# Fitting a helical minibinder to an archaeal CRM domain

A surface that mixes lysines, histidines, exposed backbone and small nonpolar patches poses an awkward chemical problem: a binder has to cover the greasy parts without leaving polar groups buried and unpaired. The target here, a CRM domain-containing protein from Archaea, offered such a surface to a 94-residue minibinder. All structures and binding effects below were computed, and nothing was measured.

Target sequence: MSHQNEFKKVLLSSPHATLGKKGITEEFILHVQHLLKKYKIIKIKMLKSIATKTNIRSIAEQITNSTNSILLDVRGKTIIISKKKINKGN

Starting binder: DEEDEEIARIKELAKIMFEKIKEEVKNGGSVEKIKELAVSFMRIIFEELEDEDVAERLYYLLLIHLFEILSDEDYMEIKEALSDLFEEYEDENN

In silico complex, binder last:
């Protein structure tokens, strides 16, 4: 399916993963990595115990850096990320 | 010491419950039965384990394990129930 169709499906879906008050742990990252192996695009919900208006972007960057993924969308306390496409980048 | 023994006991309980869940899946158990087992396991962990870090780590490890053994449809349904429980747990301990 096209990338846009998958994004719209994920935008309307329930979150694939939930980030709790203990923050970005190795087990959370492992969980997200497993999801990204199977799904191209996933949604992550950040619980109010961890996410604030001022740190949401920082947390999102930490997640994408740790999972080598791309941030597609930030809405409230949810983010949508995708796996990087496997390219002949050179 | 006392914390190392508690962690060992919880790991053993988790191992028993993972095996029970795997056996139910292997025997063709309904998604409702598998969900009941998974939710009951995590509720016990959240209620009995004082170490919130270990409890949260077990939550993610259970999801990883279920993701490996369930169909996409069954995993998503059970993950929804577990996520609801996790949010409830975080609200009570917040």
């Amino acid at each position: 399916m096209s990338h846009q169709n998958e994004f719209k499906k994920v935008l309307l879906s329930s979150p694939h993963a939930t980030l709790g008050k203990k923050g970005i742990t190795e087990e959370f990252i492992l969980h997200v990595q497993h999801l990204l192996k199977k799904y191209k695009i996933i949604k992550i919900k950040m619980l109010k115990s961890i996410a604030t208006k001022t740190n949401i972007r920082s947390i999102a960057e930490q997640i994408t850096n740790s999972t080598n993924s791309i941030l597609l969308d930030v809405r409230g306390k949810t983010i949508i990320i995708s796996k990087k496409k496997i390219n002949k980048g050179n | 010491d006392e914390e190392d023994e508690e962690i060992a006991r919880i790991k053993e309980l988790a191992k028993i419950m993972f095996e029970k869940i795997k056996e139910e899946v292997k025997n063709g158990g309904s998604v409702e039965k598998i969900k009941e087992l998974a939710v009951s396991f995590m509720r016990i962990i959240f209620e009995e384990l004082e170490d919130e870090d270990v409890a949260e780590r077990l939550y993610y490890l259970l999801l990883i394990h279920l993701f490996e053994i369930l169909s996409d449809e069954d995993y998503m349904e059970i993950k929804e129930a577990l996520s609801d429980l996790f949010e409830e747990y975080e609200d009570e301990n917040n």

Binder helix 3 lay along the target helix running through E27, H31 and K38, while binder helix 4 reached the target's strands and loops around T18 and L47. Every target residue discussed is numbered below 50; D1 and all higher numbers belong to the binder. Each trial modified the reference, meaning the best design up to that point.

## Trial 1: K79F

Binder K79, in helix 4, hydrogen-bonded to the backbone of target P15. With phenylalanine there, the design was expected to bind about as well as the start, which remained the reference. The ring rested against target H16 and A17, apparently an even trade of polar for nonpolar contact.

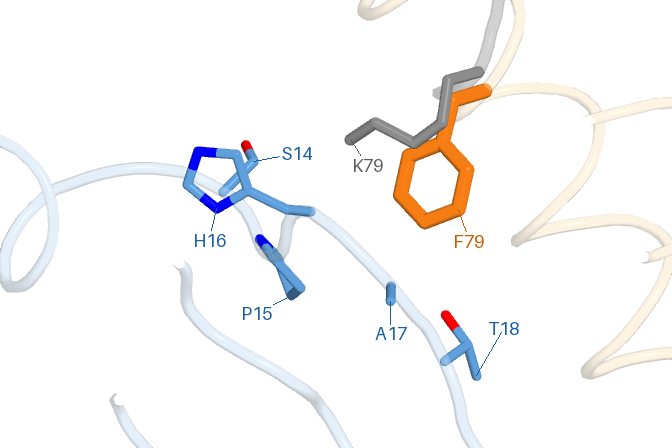
K79F beside target S14 through T18, with the old side chain gray, the new one orange and target residues blue. These views use one predicted model apiece and draw its polar contacts as dashes; only those that persist from model to model count as bonds in the text.

## Trial 2: E90F

Late in helix 4, E90 touched target G20, K21 and L47 and hydrogen-bonded to S49 and the K21 backbone. The substitution was expected to give a much weaker binder and was dropped. F90 kept only contact with K21 and a bond from its own backbone to S49. In this setting, the ring seemingly covered too little to repay the lost polar bonding.

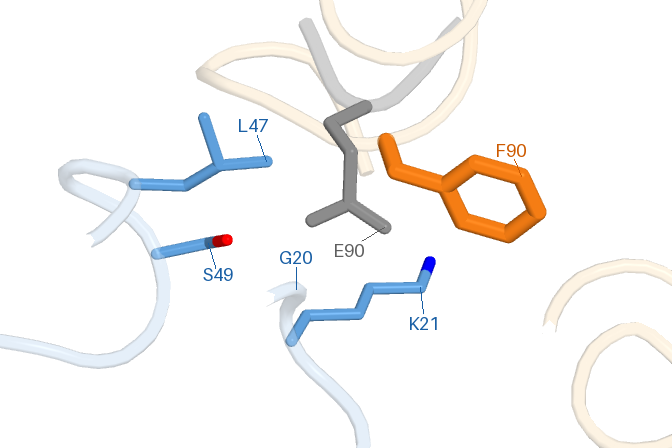
E90F with target G20, K21, L47 and S49.

## Trial 3: F86L

F86, a turn earlier, lay against target T18, G20 and L47. The leucine variant was expected to be a stronger binder and became the reference. L86 retained T18 and L47 but left G20, and binder D91 now met target K48. A smaller hydrophobe may have let the helix settle more comfortably against the strands.

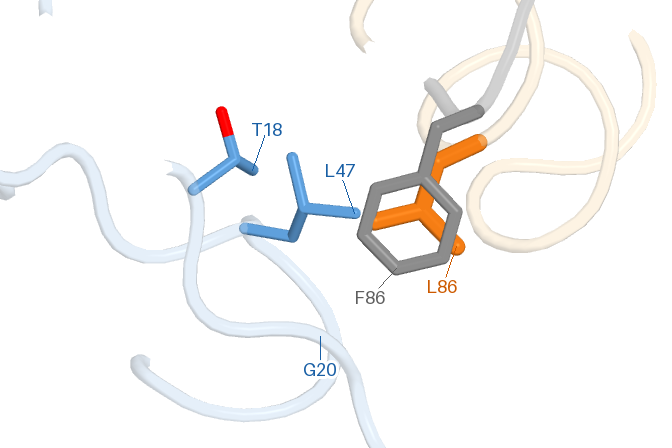
F86L with target T18, G20 and L47.

## Trial 4: R57W, I64T and D91N

In helix 3, R57 formed a salt bridge with target E27, and I64 nestled among L30, H31 and H34; D91 touched K48. A much weaker binder was predicted, and the set was discarded. W57 hydrogen-bonded to E27 without pairing its charge, T64 bonded to H31 but lost L30, and N91 hardly reached K48. Lost charge pairing and thinner nonpolar cover could both have contributed.

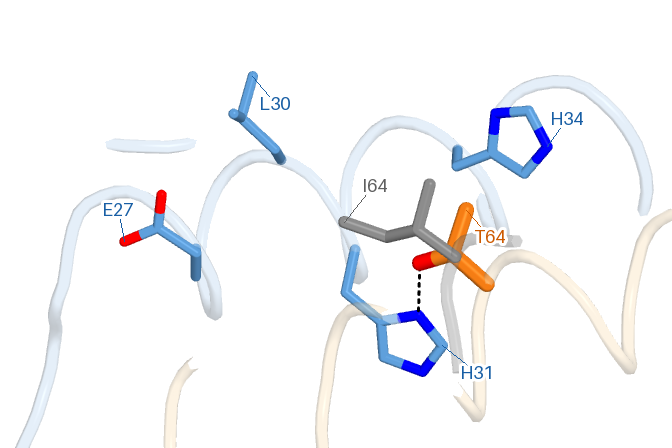
I64T with target E27, L30, H31 and H34.

## Trial 5: S83V

S83, midway along helix 4, only grazed target T18. Valine was expected to make a weaker binder, so serine stayed. V83 gained no more purchase on T18, and binder L86 and D91 lost their contacts with T18 and K48. Perhaps a branched side chain without a hydroxyl suited this polar spot poorly.

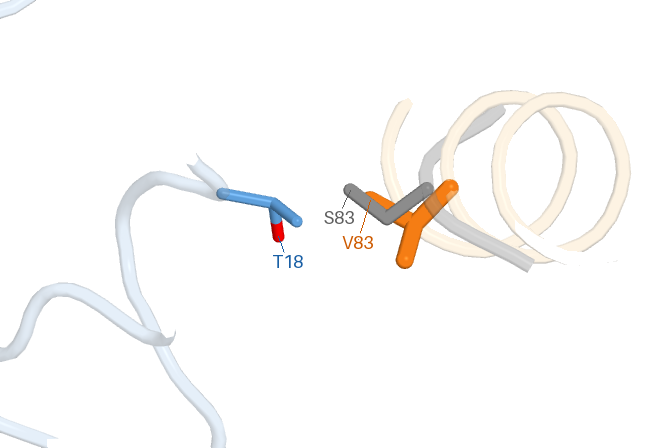
S83V next to target T18.

## Trial 6: D91Q

D91 sat against target K48 at the end of helix 4. The glutamine design was expected to be a weaker binder and was set aside. Q91 found no lasting contact, suggesting that a negative charge near this lysine was useful.

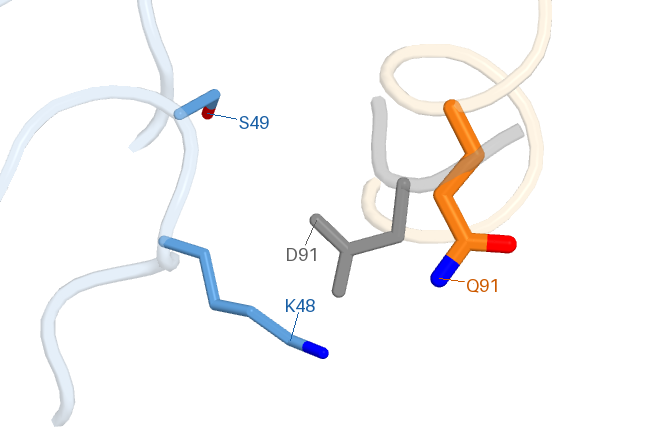
D91Q with target K48 and S49.

## Trial 7: E56Q, F67V and K79F

E56 touched target G20 and K22 and bonded to the backbone of K21 and K22. F67, late in helix 3, contacted H34, L35, K38 and Y39, while K79 bonded to the P15 backbone. Together the substitutions were expected to yield a stronger binder, and all entered the reference.

Q56 kept only K22. V67 gave up Y39, but its backbone and that of binder L70 now bonded to K38, and F79 spread across target P15 through T18. Less bulk at 67 may have allowed a closer approach, though no substitution could be credited separately; K79F alone had made no clear difference.

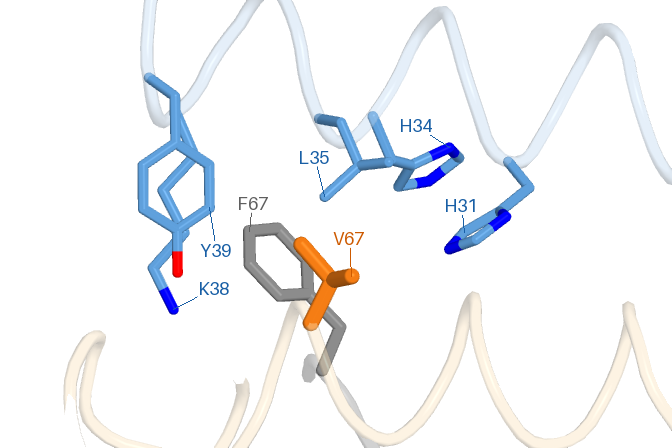
F67V with target H31, H34, L35, K38 and Y39.

## Trial 8: Y60F, L63I and D72N

Y60, in helix 3, bonded to the target T18 backbone and lay against E27, F28 and H31. L63 touched H31, and D72, early in helix 4, paired with K38 and contacted Y39. Predicted binding was essentially unchanged, and the reference stood. F60 still met E27 and F28, I63 kept H31, and N72 hydrogen-bonded to K38. Neither the hydroxyl nor the charge appeared essential in this combination.

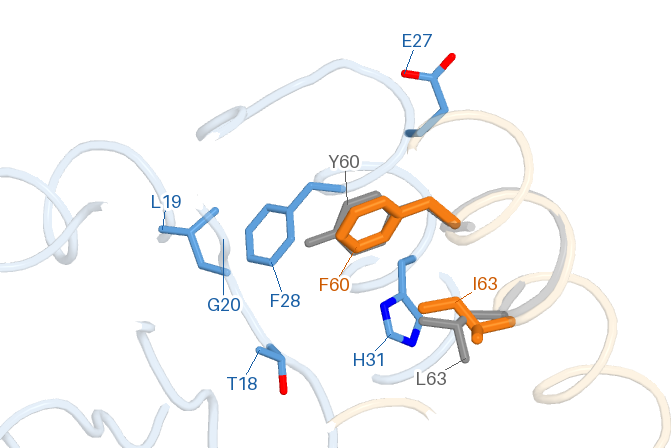
Y60F and L63I with target T18, L19, G20, E27, F28 and H31.

## Trial 9: Y75L, L86W, E90G and D91Q

These substitutions all fell in helix 4. Y75 bonded to target H31 and the H16 backbone while leaning on L35 and Y39. L86 touched L47, E90 bonded to S49 and the K21 backbone, and D91 now formed a salt bridge with K48. The result was expected to be a far weaker binder, and nothing was kept.

L75 reached only K38, G90 had no stable partner, and Q91 scarcely met K48. W86 covered T18, G20 and L47, but that evidently could not offset the other changes. Glycine may also have loosened the helix.

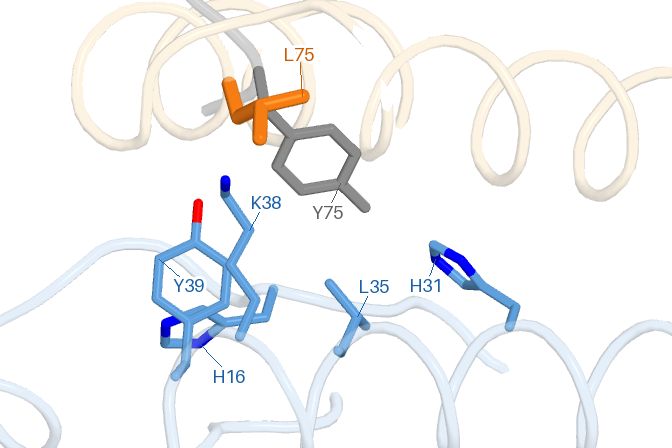
Y75L with target H16, H31, L35, K38 and Y39.

## Trial 10: Y75N

This time Y75, linking target H16, H31, L35 and Y39, was replaced alone. Asparagine was expected to produce a much weaker binder and was rejected. N75 merely brushed K38 and Y39, and binder F79 came away from P15, A17 and T18. The large ring probably both filled this space and supported its neighbor's placement.

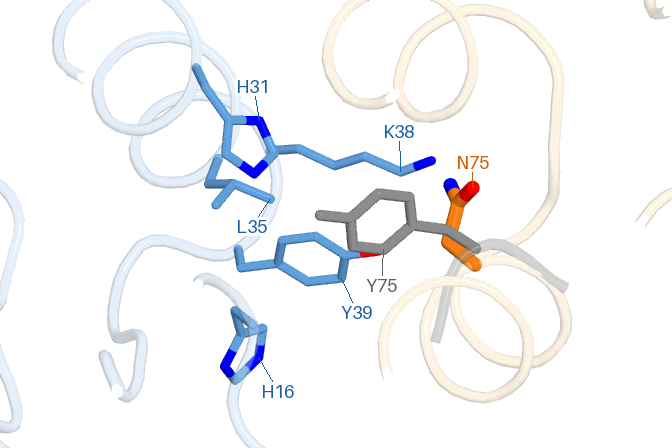
Y75N with target H16, H31, L35, K38 and Y39.

## Trial 11: L70E

L70, in the loop between helices 3 and 4, bonded to target K38 through its backbone. Glutamate left the expected binding about level and was not adopted. E70 made only glancing contact with K38, while the backbone of binder I69 took over the bond. Simply placing an acid near a lysine had not produced a salt bridge.

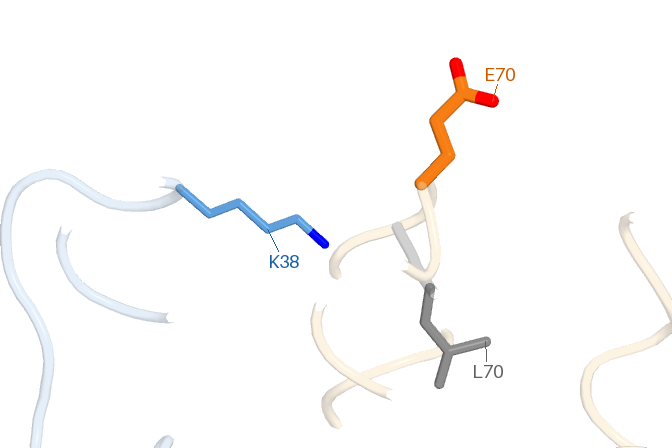
L70E near target K38, with the old binder superimposed on the new pose.

## Trial 12: Y60W, M76Y and F79Y

Y60 bonded to the target T18 backbone and touched E27, F28 and H31; M76 touched H16, and F79 covered P15 through T18. This design was expected to be a much weaker binder and went no further. W60 lost the backbone bond, but Y76 added a bond to H16, and Y79 bonded to T18 and the A17 backbone. The contacts did not explain the outcome, although crowding by larger side chains was a possibility.

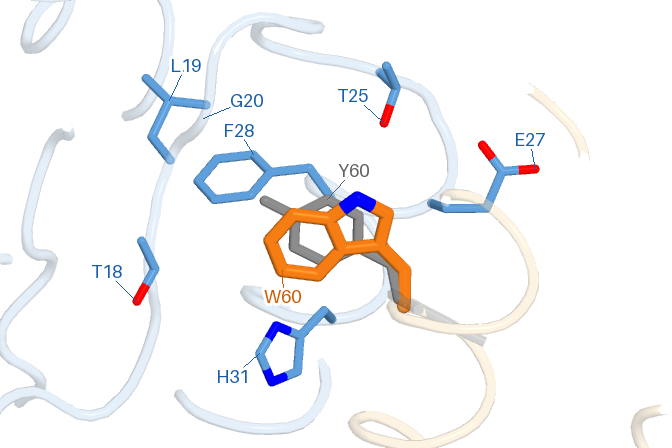
Y60W with target T18, L19, G20, T25, E27, F28 and H31.

## Trial 13: E52P, Y75F and F79N

E52, at the start of helix 3, paired with target K21. Y75 bridged H16, H31, L35 and Y39, and F79 lay over P15 through T18. The variant was expected to be a comparable binder, leaving the reference in place. P52 touched K22, and N79 bonded to the P15 and H16 backbone. F75 lost the hydrogen bonds but held L35 and Y39, which, set beside the leucine and asparagine variants, suggested that the ring mattered more than the hydroxyl.

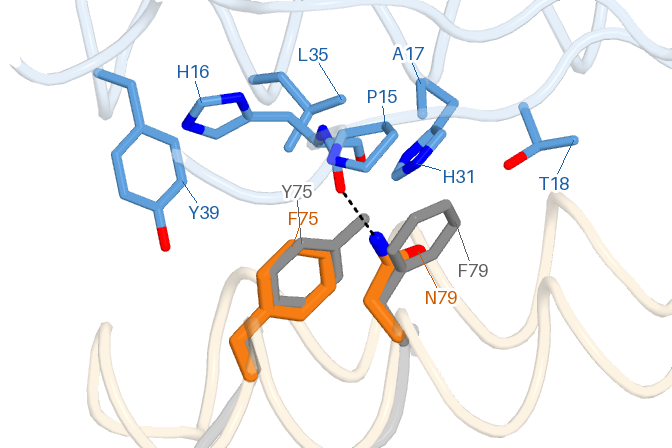
Y75F and F79N with target P15 through T18, H31, L35 and Y39.

## Trial 14: L63V, L70F and D72N

L63 touched target H31, the L70 backbone bonded to K38, and D72 paired with K38 and contacted Y39. No clear change in binding was predicted, and these substitutions were not retained. V63 still reached H31, F70 kept the backbone bond, and N72 held on to Y39. Once again the salt bridge to K38 looked dispensable.

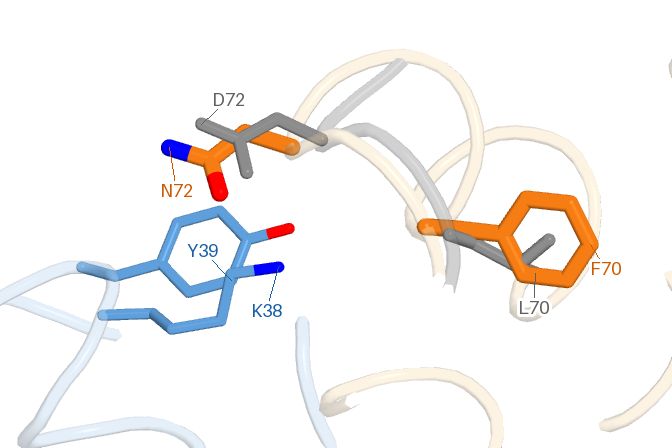
D72N and L70F with target K38 and Y39.

## Trial 15: L61I, E87W and E90D

L61 touched target E27. E87 paired with K45 and lay against L47, while E90 touched G20 and bonded to S49 and the K21 backbone. A weaker binder was expected, so the reference was unchanged. I61 kept E27 and D90 preserved the hydrogen bonds, but W87 retained only L47. Losing the K45 salt bridge was a plausible cause, though it was not tested alone.

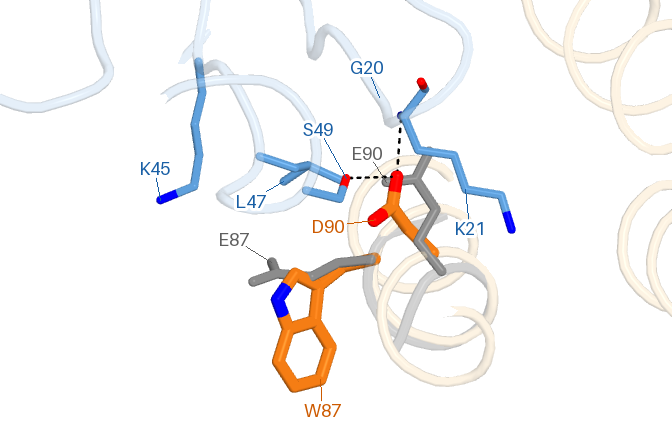
E90D and E87W with target G20, K21, K45, L47 and S49.

## Trial 16: D1S, D72P, E90F and N94Q

The terminal D1 and N94 had no persistent target contacts. D72 engaged target K38 and Y39, and E90 engaged G20, K21 and S49. The combination was expected to be a stronger binder and became the reference.

S1 and Q94 remained unengaged. P72 rested against K38 and Y39, at a helix start where proline is often comfortable. F90 now spanned G20, K21, K22 and L47, far more than in trial 2, and binder Q56 gained contact with G20 and the K21 backbone. The altered surroundings may have let the ring seat properly, but its own contribution was not isolated.

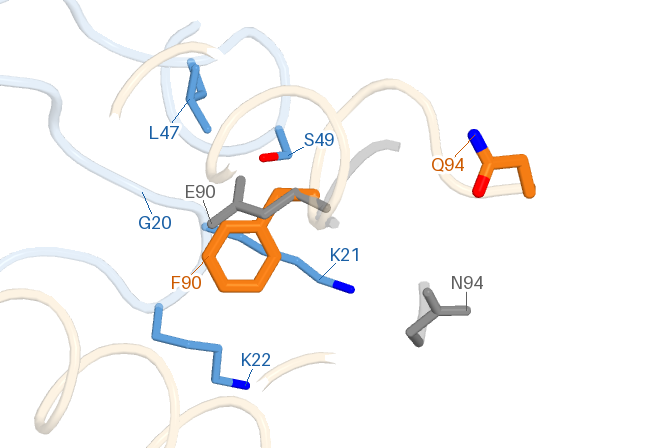
E90F and N94Q with target G20, K21, K22, L47 and S49.

## Trial 17: R57A, E68K, P72W and D91Y

R57 paired with target E27, E68 bonded to H34, and P72 touched K38 and Y39. D91 now lay against L47 and K48, bonding to S49 and the loop backbone. The design was expected to be a much weaker binder and was discarded. A57 lost the salt bridge, K68 lost the hydrogen bond, W72 shifted from K38 toward L35, and Y91 disengaged. The combined loss of polar anchors was a likely reason.

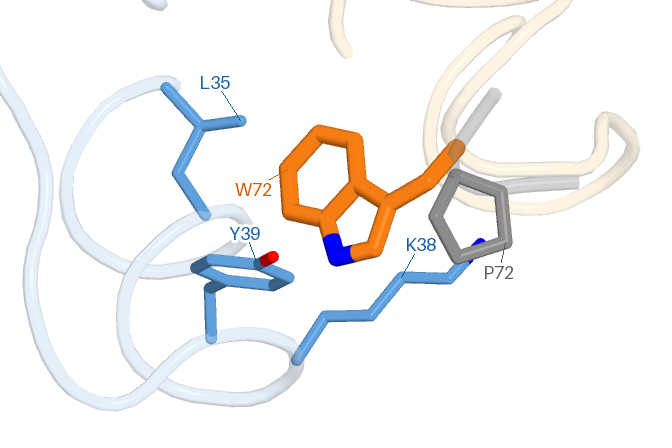
P72W with target L35, K38 and Y39.

## Trial 18: L70M

L70 still met target K38 only through its backbone. With methionine, the design was expected to be a similar binder, and leucine was retained. M70 made the same bond, consistent with the apparent indifference to glutamate and phenylalanine here.

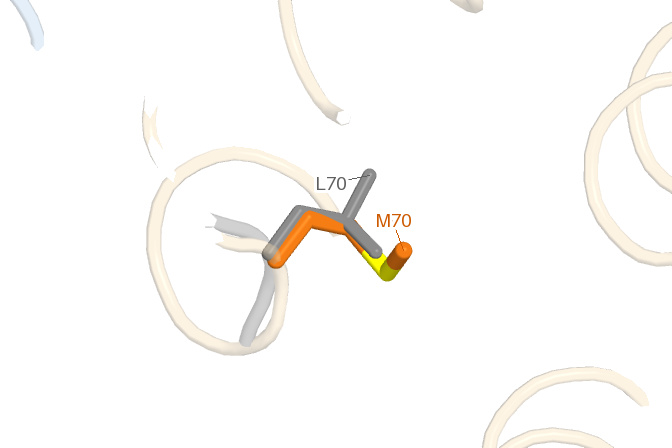
L70M, with no target residue near enough to be drawn.

## The final design

The best design came from trial 16 and carried D1S, E56Q, F67V, D72P, K79F, F86L, E90F and N94Q. It was expected to be a much stronger binder than the start, and its interface was predicted with confidence.

Final binder: SEEDEEIARIKELAKIMFEKIKEEVKNGGSVEKIKELAVSFMRIIFEELEDEDVAQRLYYLLLIHLVEILSPEDYMEIFEALSDLLEEYFDENQ

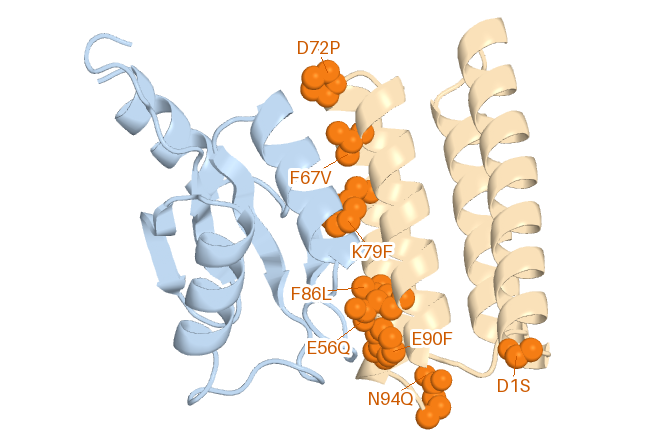
The final complex, with the target pale blue, the binder pale orange and side chains that differ from the start as orange spheres.

## What this target wants from a binder

The predictions favored a nonpolar center with polar anchors around it. The clearest requirement was an aromatic ring at binder position 75, against target L35 and Y39. Along the target helix, the favored design placed Y60 by F28, I64 among L30, H31 and H34, and a compact V67 by K38. Over the strands it used F79, a small polar S83 by T18, and leucine in preference to phenylalanine at 86.

Among the anchors, D91 beside target K48 and S49 had direct support; R57 with E27 and E87 with K45 were supported only by combined substitutions. Position 70 was permissive, 63 accepted several aliphatic residues, and 72 needed no charge. Phenylalanine at 90 appeared to depend on its surroundings, accompanying a predicted gain only when it also covered G20, K22 and L47.

The predictions argued against a smaller, nonaromatic residue at 75, valine at 83, removing the acid at 91, and enlarging 60, 76 and 79 together, even when that added hydrogen bonds.